The target was an amine oxidase domain-containing protein from Actinomycetes, and the sequence used may represent a single domain of it. The site, a surface of strands and loops, was engaged by an antibody Fv.

Target sequence: MGGQLLRTAYAEPRLRQLFPWVGMAELHFSRCTEPRWTWDIPFIAPMMGGGFFVGGPSRSQSVGPAPTAEAAIAMVVERLPPDCGRAFVGTPEELAEKEQSE

Starting Fv: VH: QVQLVQSGAEVKKPGASVKVSCKAFGYNLTYDIMHWVRQAPGQGLEWVGWINPNIGLINYAQKFQGRVTMTRDTSISTAYMELSRLRSDDTAVYYCARFDTQDQALDIWGQGTMVTVSS VL: DIQMTQSPSSVSASVGDRVTIACRASESIGYALNWYQQRPGKAPQLLIYAASKLQSGVPSRFSGSGSGTDFTLTINSLQPEDFATYYCQQVGSDTATFGGGTKLEIK

Structure prediction before any mutation:
Amino acid sequence: MGGQLLRTAYAEPRLRQLFPWVGMAELHFSRCTEPRWTWDIPFIAPMMGGGFFVGGPSRSQSVGPAPTAEAAIAMVVERLPPDCGRAFVGTPEELAEKEQSE
Amino acid sequence: QVQLVQSGAEVKKPGASVKVSCKAFGYNLTYDIMHWVRQAPGQGLEWVGWINPNIGLINYAQKFQGRVTMTRDTSISTAYMELSRLRSDDTAVYYCARFDTQDQALDIWGQGTMVTVSS
Amino acid sequence: DIQMTQSPSSVSASVGDRVTIACRASESIGYALNWYQQRPGKAPQLLIYAASKLQSGVPSRFSGSGSGTDFTLTINSLQPEDFATYYCQQVGSDTATFGGGTKLEIK
């Protein structure tokens, strides 16, 4: 996972407030801080030969290639869920309960 | 129901190659990360590598670099592992396993394929 | 490569006993540690993920703990079906290496 991608994600205010995690070369963003993290935001992965792939949120969905980290981050920001704010300290189940009570 | 079904046992001579198949039922193999793990008789589990088909990335354990190739054929929902230049210490059961990216764990395993390498 | 050291390599215990199995990573892996159970002649089965989260269908007598480099699997009140081999696995890097295994045998 390239340091440039992580630095670019951190520089973006809408993503800096989320919980990033990396698995098997994929950078994901979660709306909560504890496993099993949320899975409703597109993910980014480096491609062989350069550039990035943006996919998700489901594994069958593809957003497309991006030539730079900045372009990939912009594609993710474009597709954030509504009301996507600072990551909730807790589990996805706890987050879901909080959202239903509001 | 999600299921992984592997090809049958193989007997090979040293120096040959083997290609093990792993067919997926009940989910879309095209997008899922697949791991391969082997186990020599009476021994522990040894990670061989993974393939992430979405991004075209593959990662092999160092000891298998240059001898293993992982591929897939999405038209028949099948993943493959090929191991070349076989030697007697490659005798093992070879497993394919689905990697659940949300849990970061191998949640579904194939039944295993015994590969025996003997002269 | 991250090395996983698992101990003990084997343990003898009786039904009803409490058994603890340790796993150590050569560098920090956060919570990225899984436990698998393998019965003789069978494929491994996922037991615990993210160091402490029980896979669906796993009895509550199993628990996992730890983070960073030191991890523990605990089986409280051992049952006859728990006699098997247990493996830890790191997934905290681009590799996914296993510990050497712990064979749990009936005393």

All structures and changes in binding described here were predicted computationally, and none was observed by experiment. Binder residues carry the prefix H: (heavy chain) or L: (light chain), and unprefixed residues belong to the target. Numbering is sequential along each chain and follows no antibody scheme.

In the starting complex, Met24 was surrounded by H:Ile33, H:His35, H:Trp50, H:Phe99 and L:Val91. CDR-H3 reached Trp21, Arg36, Trp39 and Arg59, while CDR-H2 hydrogen-bonded to Glu26 and covered Ala45, Pro46, Met48 and Phe53. CDR-H1 lay against Arg59 and Ser60, and CDR-L2 against Pro35. Each mutant was compared with its parent, the best design up to that point.

## Mutant 1: L:A50W

The CDR-L2 substitution L:A50W improved predicted binding. Alanine had touched only Pro35, whereas the indole reached Trp37 as well. Elsewhere, H:Thr101 gained contact with Trp21 and L:Tyr49 lost contact with Arg36. Wider coverage of nonpolar surface probably helped in this background, and the mutant became the parent.

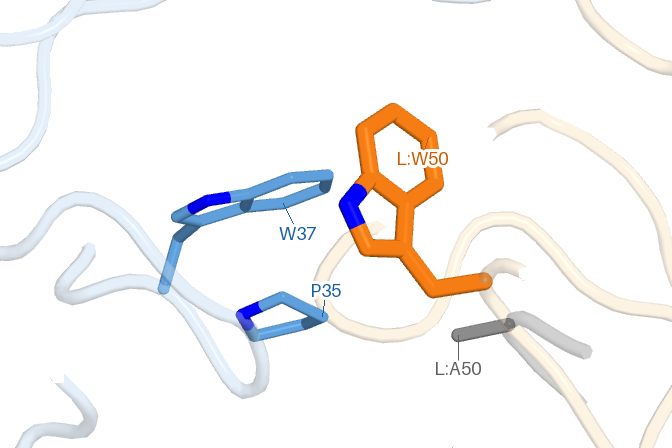
L:A50W beside Pro35 and Trp37, with the old side chain in gray, the new one in orange and target residues in blue. Dashes in these pictures mark polar contacts in a single prediction; the discussion ignores those that don't recur across predictions.

## Mutant 2: H:Q102R

H:Q102R, in CDR-H3, gave a far poorer predicted binder. Glutamine had hydrogen-bonded to Arg36 and the Trp37 backbone. Arginine still rested against Arg36 and Trp39, but made neither bond and brought a positive charge close to Arg36, which also lost its packing with H:Asp103. Repulsion without compensating bonds may explain the cost in this parent.

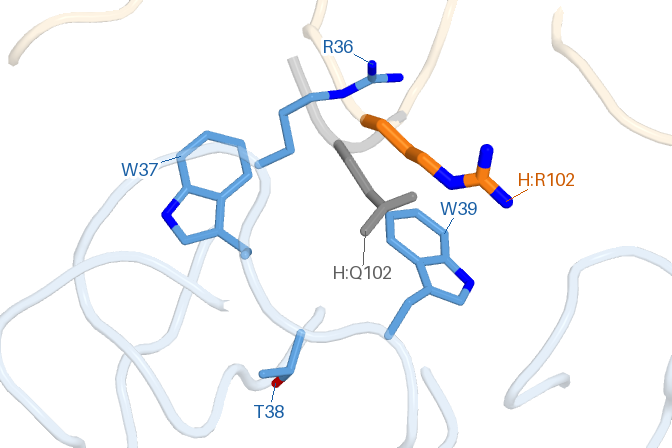
H:Q102R with the target segment from Arg36 to Trp39.

## Mutant 3: H:F99Y/H:Q102R/L:K53R

Predicted binding was essentially unchanged by H:F99Y/H:Q102R/L:K53R, and the parent was kept. H:Tyr99 preserved the contact with Met24, and L:Arg53 the salt bridge to Glu34. H:Arg102 remained near the charge of Arg36, but now hydrogen-bonded to the backbones of Arg36 and Trp37, while H:Gln104 gained a bond to the Val22 backbone. The two accompanying substitutions jointly offset the arginine's penalty, perhaps through these backbone bonds.

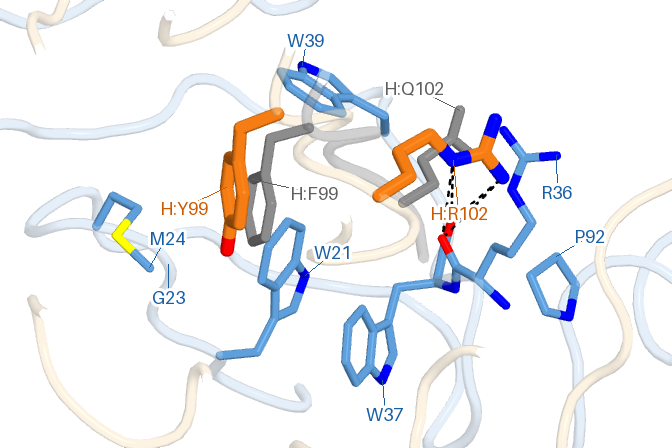
H:Q102R and H:F99Y with Trp21, Met24, Arg36, Trp37 and Trp39.

## Mutant 4: H:N52S

H:N52S, in CDR-H2, reduced predicted binding. Asparagine had hydrogen-bonded to Glu26, which serine scarcely reached, suggesting that the shorter side chain could not span the gap. The contacts of H:His35 with Met24 and H:Thr101 with Trp21 also disappeared.

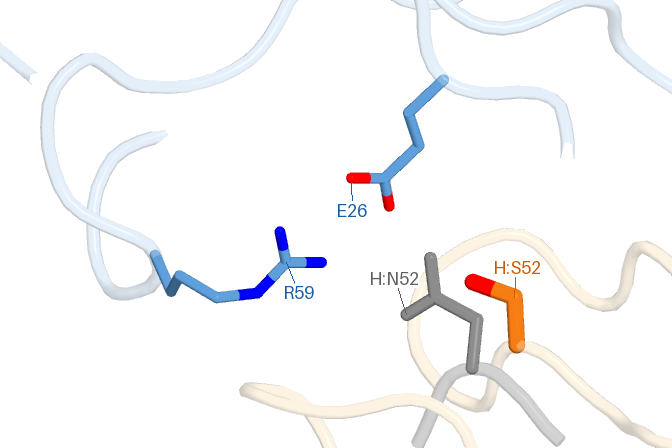
H:N52S near Glu26 and Arg59.

## Mutant 5: H:D100Y

The CDR-H3 mutant H:D100Y was about level with the parent by the score and was not retained. A salt bridge to Arg36 gave way to tyrosine packing, and H:Gln102 lost its hydrogen bond to the same residue. Aromatic rings can lie favorably against arginine, which may have balanced the polar losses.

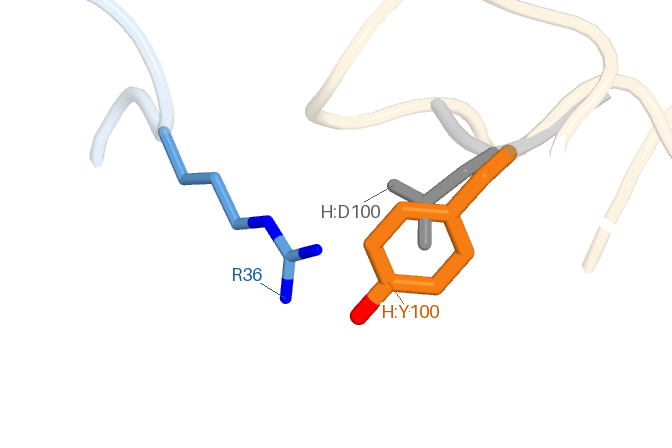
H:D100Y next to Arg36.

## Mutant 6: H:Q102E/L:W50A/L:K53Y

With H:Q102E/L:W50A/L:K53Y, predicted binding was greatly reduced. Despite its complementary charge, H:Glu102 formed no salt bridge with Arg36 and lost both of glutamine's hydrogen bonds, touching only Trp39. L:Ala50 gave up Trp37, and L:Tyr53 exchanged the Glu34 salt bridge for a bond to the Pro35 backbone. New packing elsewhere, on Arg36, Ala45 and Phe53, apparently did not compensate, although no single substitution could be blamed.

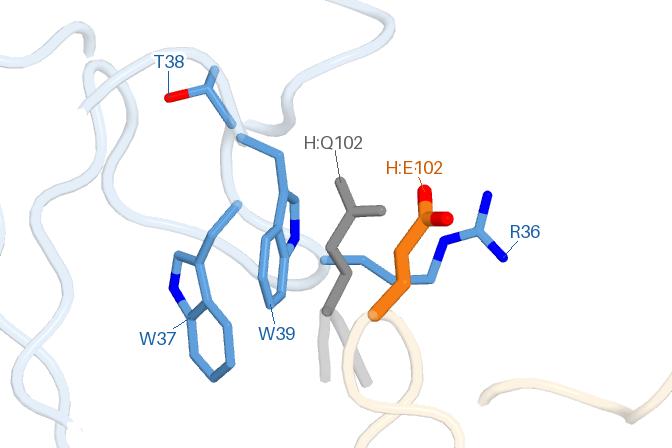
H:Q102E alongside Arg36, Trp37, Thr38 and Trp39.

## Mutant 7: H:T101Y/L:K53H/L:V91N

H:T101Y/L:K53H/L:V91N was inferior to the parent by the score. In CDR-H3, H:Tyr101 spread onto Glu26 and His28 and hydrogen-bonded to Glu26 instead of Arg59. L:His53 lay against Pro35 without the Glu34 salt bridge, and in CDR-L3 the polar L:Asn91 largely withdrew from Met24. H:Gln102 also lost its bond to the Trp37 backbone. Together these losses may have outweighed the tyrosine's larger footprint.

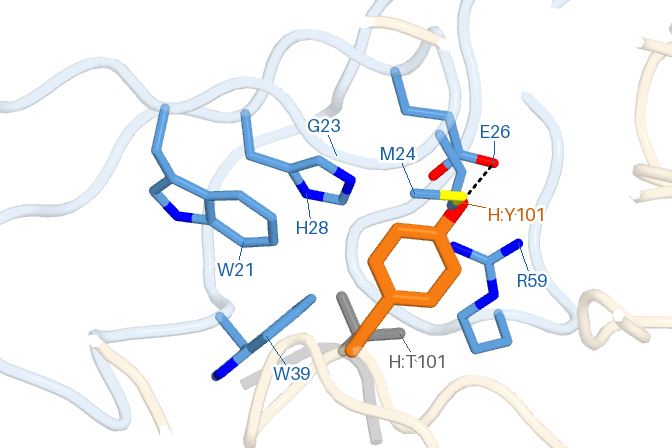
H:T101Y among Trp21, Glu26, His28, Trp39 and Arg59.

## Mutant 8: H:I55L

The CDR-H2 substitution H:I55L produced a poorer predicted binder. Isoleucine had contacted Phe53 in the parent, and leucine kept that contact while adding Ala45 and Met47. The contacts therefore did not explain the result, though the loop may prefer a β-branched residue.

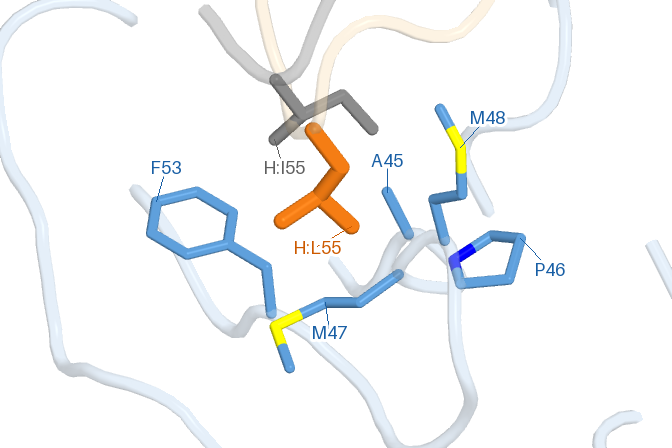
H:I55L with Ala45, Met47 and Phe53, the old binder being superimposed on the new pose.

## Mutant 9: H:D32H/H:Q102R/L:W50A

H:D32H/H:Q102R/L:W50A was a better predicted binder and became the parent. In CDR-H1, H:His32 only grazed Arg59, as aspartate had. H:Arg102 again lay against Arg36 and Trp39 without glutamine's hydrogen bonds, and H:Asp103 lost its packing on Arg36. L:Ala50 no longer reached Trp37, L:Tyr49 returned to Arg36, and H:Thr101 left Trp21.

These contacts offered no clear reason for the gain. Since H:Q102R alone had been very costly in the same parent, the difference lay with H:D32H, L:W50A or both, showing how little one substitution may reveal about a combination.

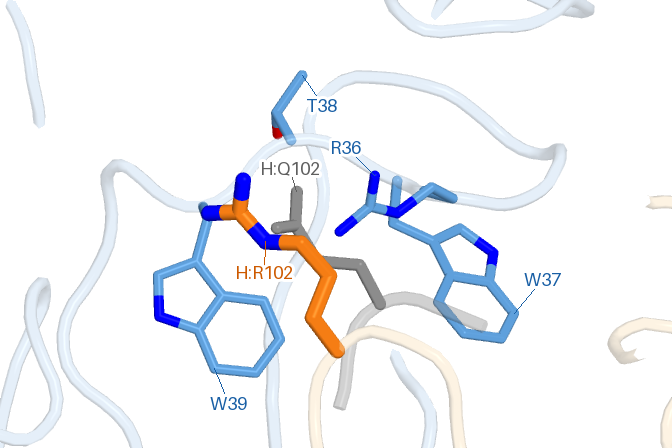
H:Q102R shown against Arg36, Trp37, Thr38 and Trp39.

## Mutant 10: H:F99Y

Introduced alone, H:F99Y improved predicted binding and was carried forward. Both rings contacted Met24, and the added hydroxyl made no evident hydrogen bond to the target. However, H:Thr101 regained Trp21 and H:Arg102 bonded to the Trp37 backbone, while L:Tyr49 left Arg36. The tyrosine may thus have acted by positioning CDR-H3, consistent with the backbone bonds in mutant 3.

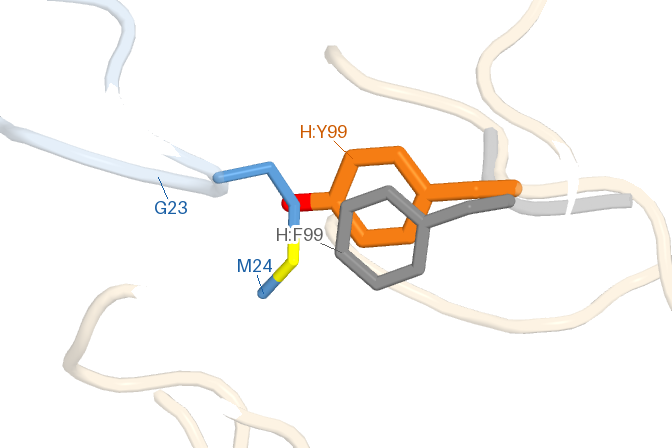
H:F99Y beside Gly23 and Met24.

## Mutant 11: H:R102P

Predicted binding was reduced by H:R102P. Proline removed the like charge near Arg36 and still touched Trp39, but lost the Arg36 packing and the Trp37 backbone bond. H:Thr101 also stopped packing against Arg59. Proline cannot donate a hydrogen bond and restricts the backbone, either of which could have outweighed the electrostatic relief.

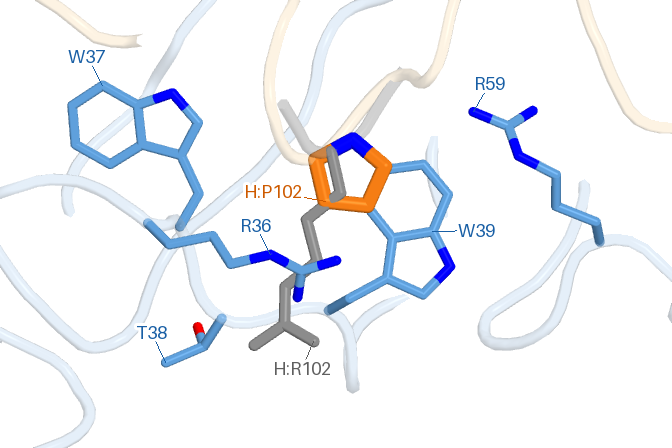
H:R102P with Arg36, Trp37, Trp39 and Arg59.

## Mutant 12: H:N54L

H:N54L, in CDR-H2, left predicted binding about the same and was not adopted. Leucine settled against Phe53, which asparagine had only brushed, and L:Tyr49 regained Arg36. As in mutant 8, extra contact with this nonpolar patch brought no advantage.

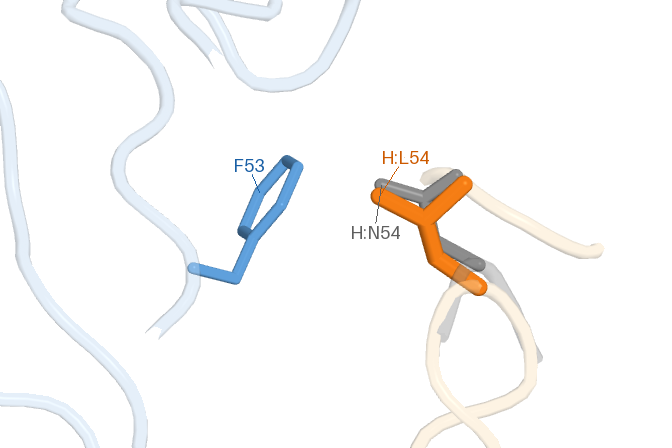
H:N54L next to Phe53.

## Mutant 13: H:W50M/H:Q104V/L:S93H

H:W50M/H:Q104V/L:S93H was far inferior by the score. The mutant could not be placed reliably on the target, so only the parent's contacts could be interpreted. There, H:Trp50 in CDR-H2 covered Met24 and Ala25, H:Gln104 in CDR-H3 lay on Trp21 and hydrogen-bonded to Trp37, and L:Ser93 in CDR-L3 hardly met Met24. Loss of the indole or the amide was a plausible cause, but the substitutions were not separated.

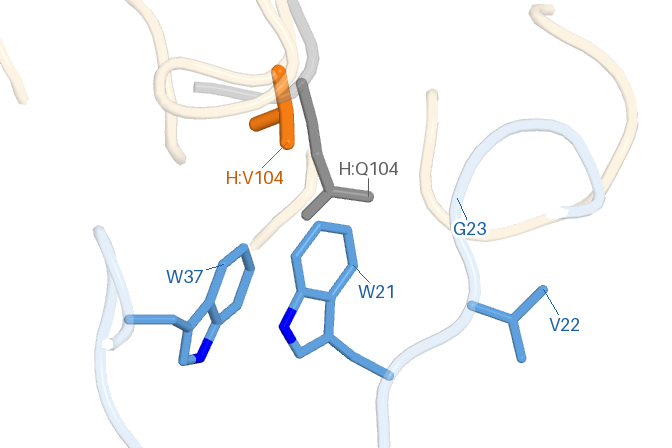
H:Q104V with Trp21, Val22, Gly23 and Trp37.

## Mutant 14: H:T101E/H:Q104I/L:K53L

The combination H:T101E/H:Q104I/L:K53L made a poorer predicted binder. H:Glu101 formed a salt bridge with Arg59, but approached the like charge of Glu26 and lost Trp21 and His28. H:Ile104 left Trp21 and touched Trp37 without a hydrogen bond, while L:Leu53 remained as marginal as the lysine. H:Arg102 lost its Arg36 packing and Trp37 bond, although L:Tyr31 gained a bond to Glu34 and L:Tyr49 met Arg36. A generally poorer fit of CDR-H3 seemed the likeliest explanation.

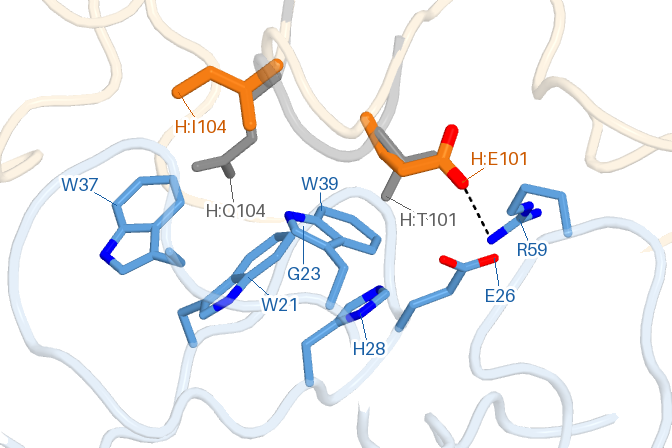
H:T101E and H:Q104I among Trp21, Glu26, His28, Trp37, Trp39 and Arg59.

## Mutant 15: H:N54Q/H:Y99R/H:T101A

H:N54Q/H:Y99R/H:T101A sharply reduced predicted binding, and no dependable model of the complex emerged. In the parent, H:Asn54 was peripheral, but H:Tyr99 contacted Met24, and H:Thr101 fitted among Trp21, His28 and Trp39 while bonding to Arg59. Placing a charge beside the methionine and trimming the threonine could both have contributed.

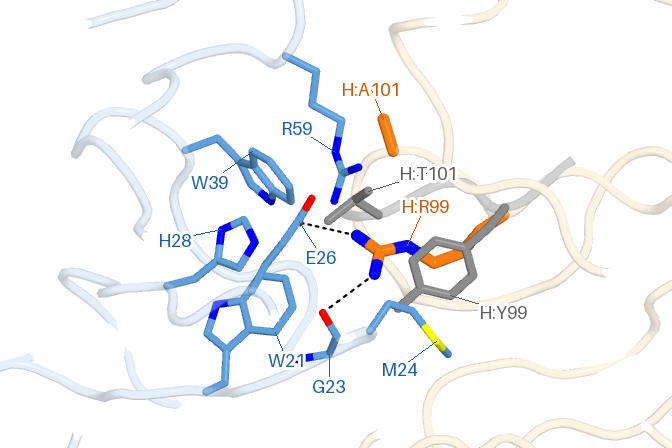
H:Y99R and H:T101A with Trp21, Met24, His28, Trp39 and Arg59.

## Mutant 16: H:N52G

H:N52G yielded a much poorer predicted binder. Glycine lost the hydrogen bond to Glu26 and kept no consistent contact with the target. The packing of H:Thr101 against Arg59 and the bond from L:Asp94 to the Ala25 backbone also vanished. Together with mutant 4, this suggested that the asparagine helped hold the wider interface in register.

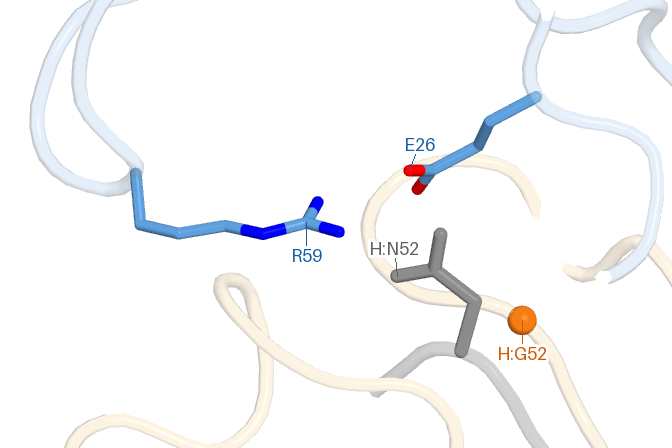
H:N52G near Glu26 and Arg59.

## The resulting design

The best design was mutant 10, a far better predicted binder than the starting Fv, with a confidently modelled interface. It differed from the start by H:D32H/H:F99Y/H:Q102R, as L:A50W had been reversed.

Final Fv: VH: QVQLVQSGAEVKKPGASVKVSCKAFGYNLTYHIMHWVRQAPGQGLEWVGWINPNIGLINYAQKFQGRVTMTRDTSISTAYMELSRLRSDDTAVYYCARYDTRDQALDIWGQGTMVTVSS VL: DIQMTQSPSSVSASVGDRVTIACRASESIGYALNWYQQRPGKAPQLLIYAASKLQSGVPSRFSGSGSGTDFTLTINSLQPEDFATYYCQQVGSDTATFGGGTKLEIK

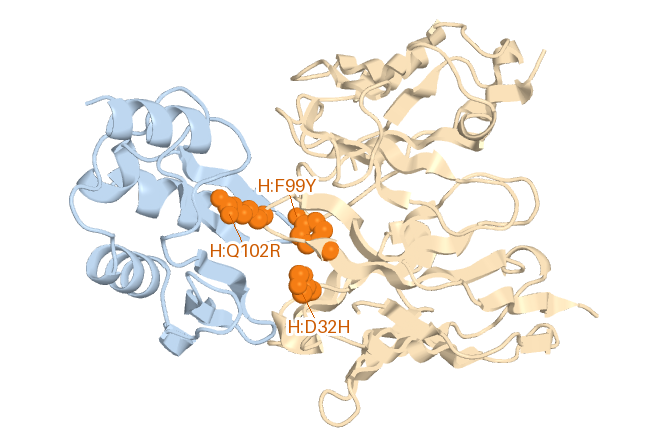
The whole final complex, with the target in pale blue, the binder in pale orange and side chains that differ from the start as orange spheres.

## What the predictions favored

The predictions favored an aromatic and aliphatic enclosure for Met24, formed by H:Ile33, H:His35, H:Trp50, H:Tyr99 and L:Val91, with H:Tyr99 preferred to phenylalanine. Beside it, Glu26 was best served by the amide of H:Asn52, and Phe53 by H:Ile55 rather than leucine. H:Leu57 and H:Ile58 supplied nonpolar cover for Met48, and H:Tyr31 lay over Arg59 and Ser60.

In CDR-H3, the favored arrangement combined packing with hydrogen bonding. The small, polar H:Thr101 bonded to Arg59, the acidic H:Asp103 paired with Arg36, and the amide of H:Gln104 bridged Trp21 and Trp37, although none was tested alone. Heavy-chain position 102 suited a long hydrogen-bond donor able to reach the Trp37 backbone, but arginine was acceptable there only alongside other substitutions.

The predictions argued against shortening H:Asn52 or replacing H:Arg102 with proline. They also disfavored combinations that removed H:Trp50, put a charge in place of H:Tyr99 or an amide in place of L:Val91, or introduced glutamate at heavy-chain position 101 or 102. Added hydrophobic contact around Phe53 earned nothing, and the better predicted binders all kept the Met24 enclosure and the bond to Glu26.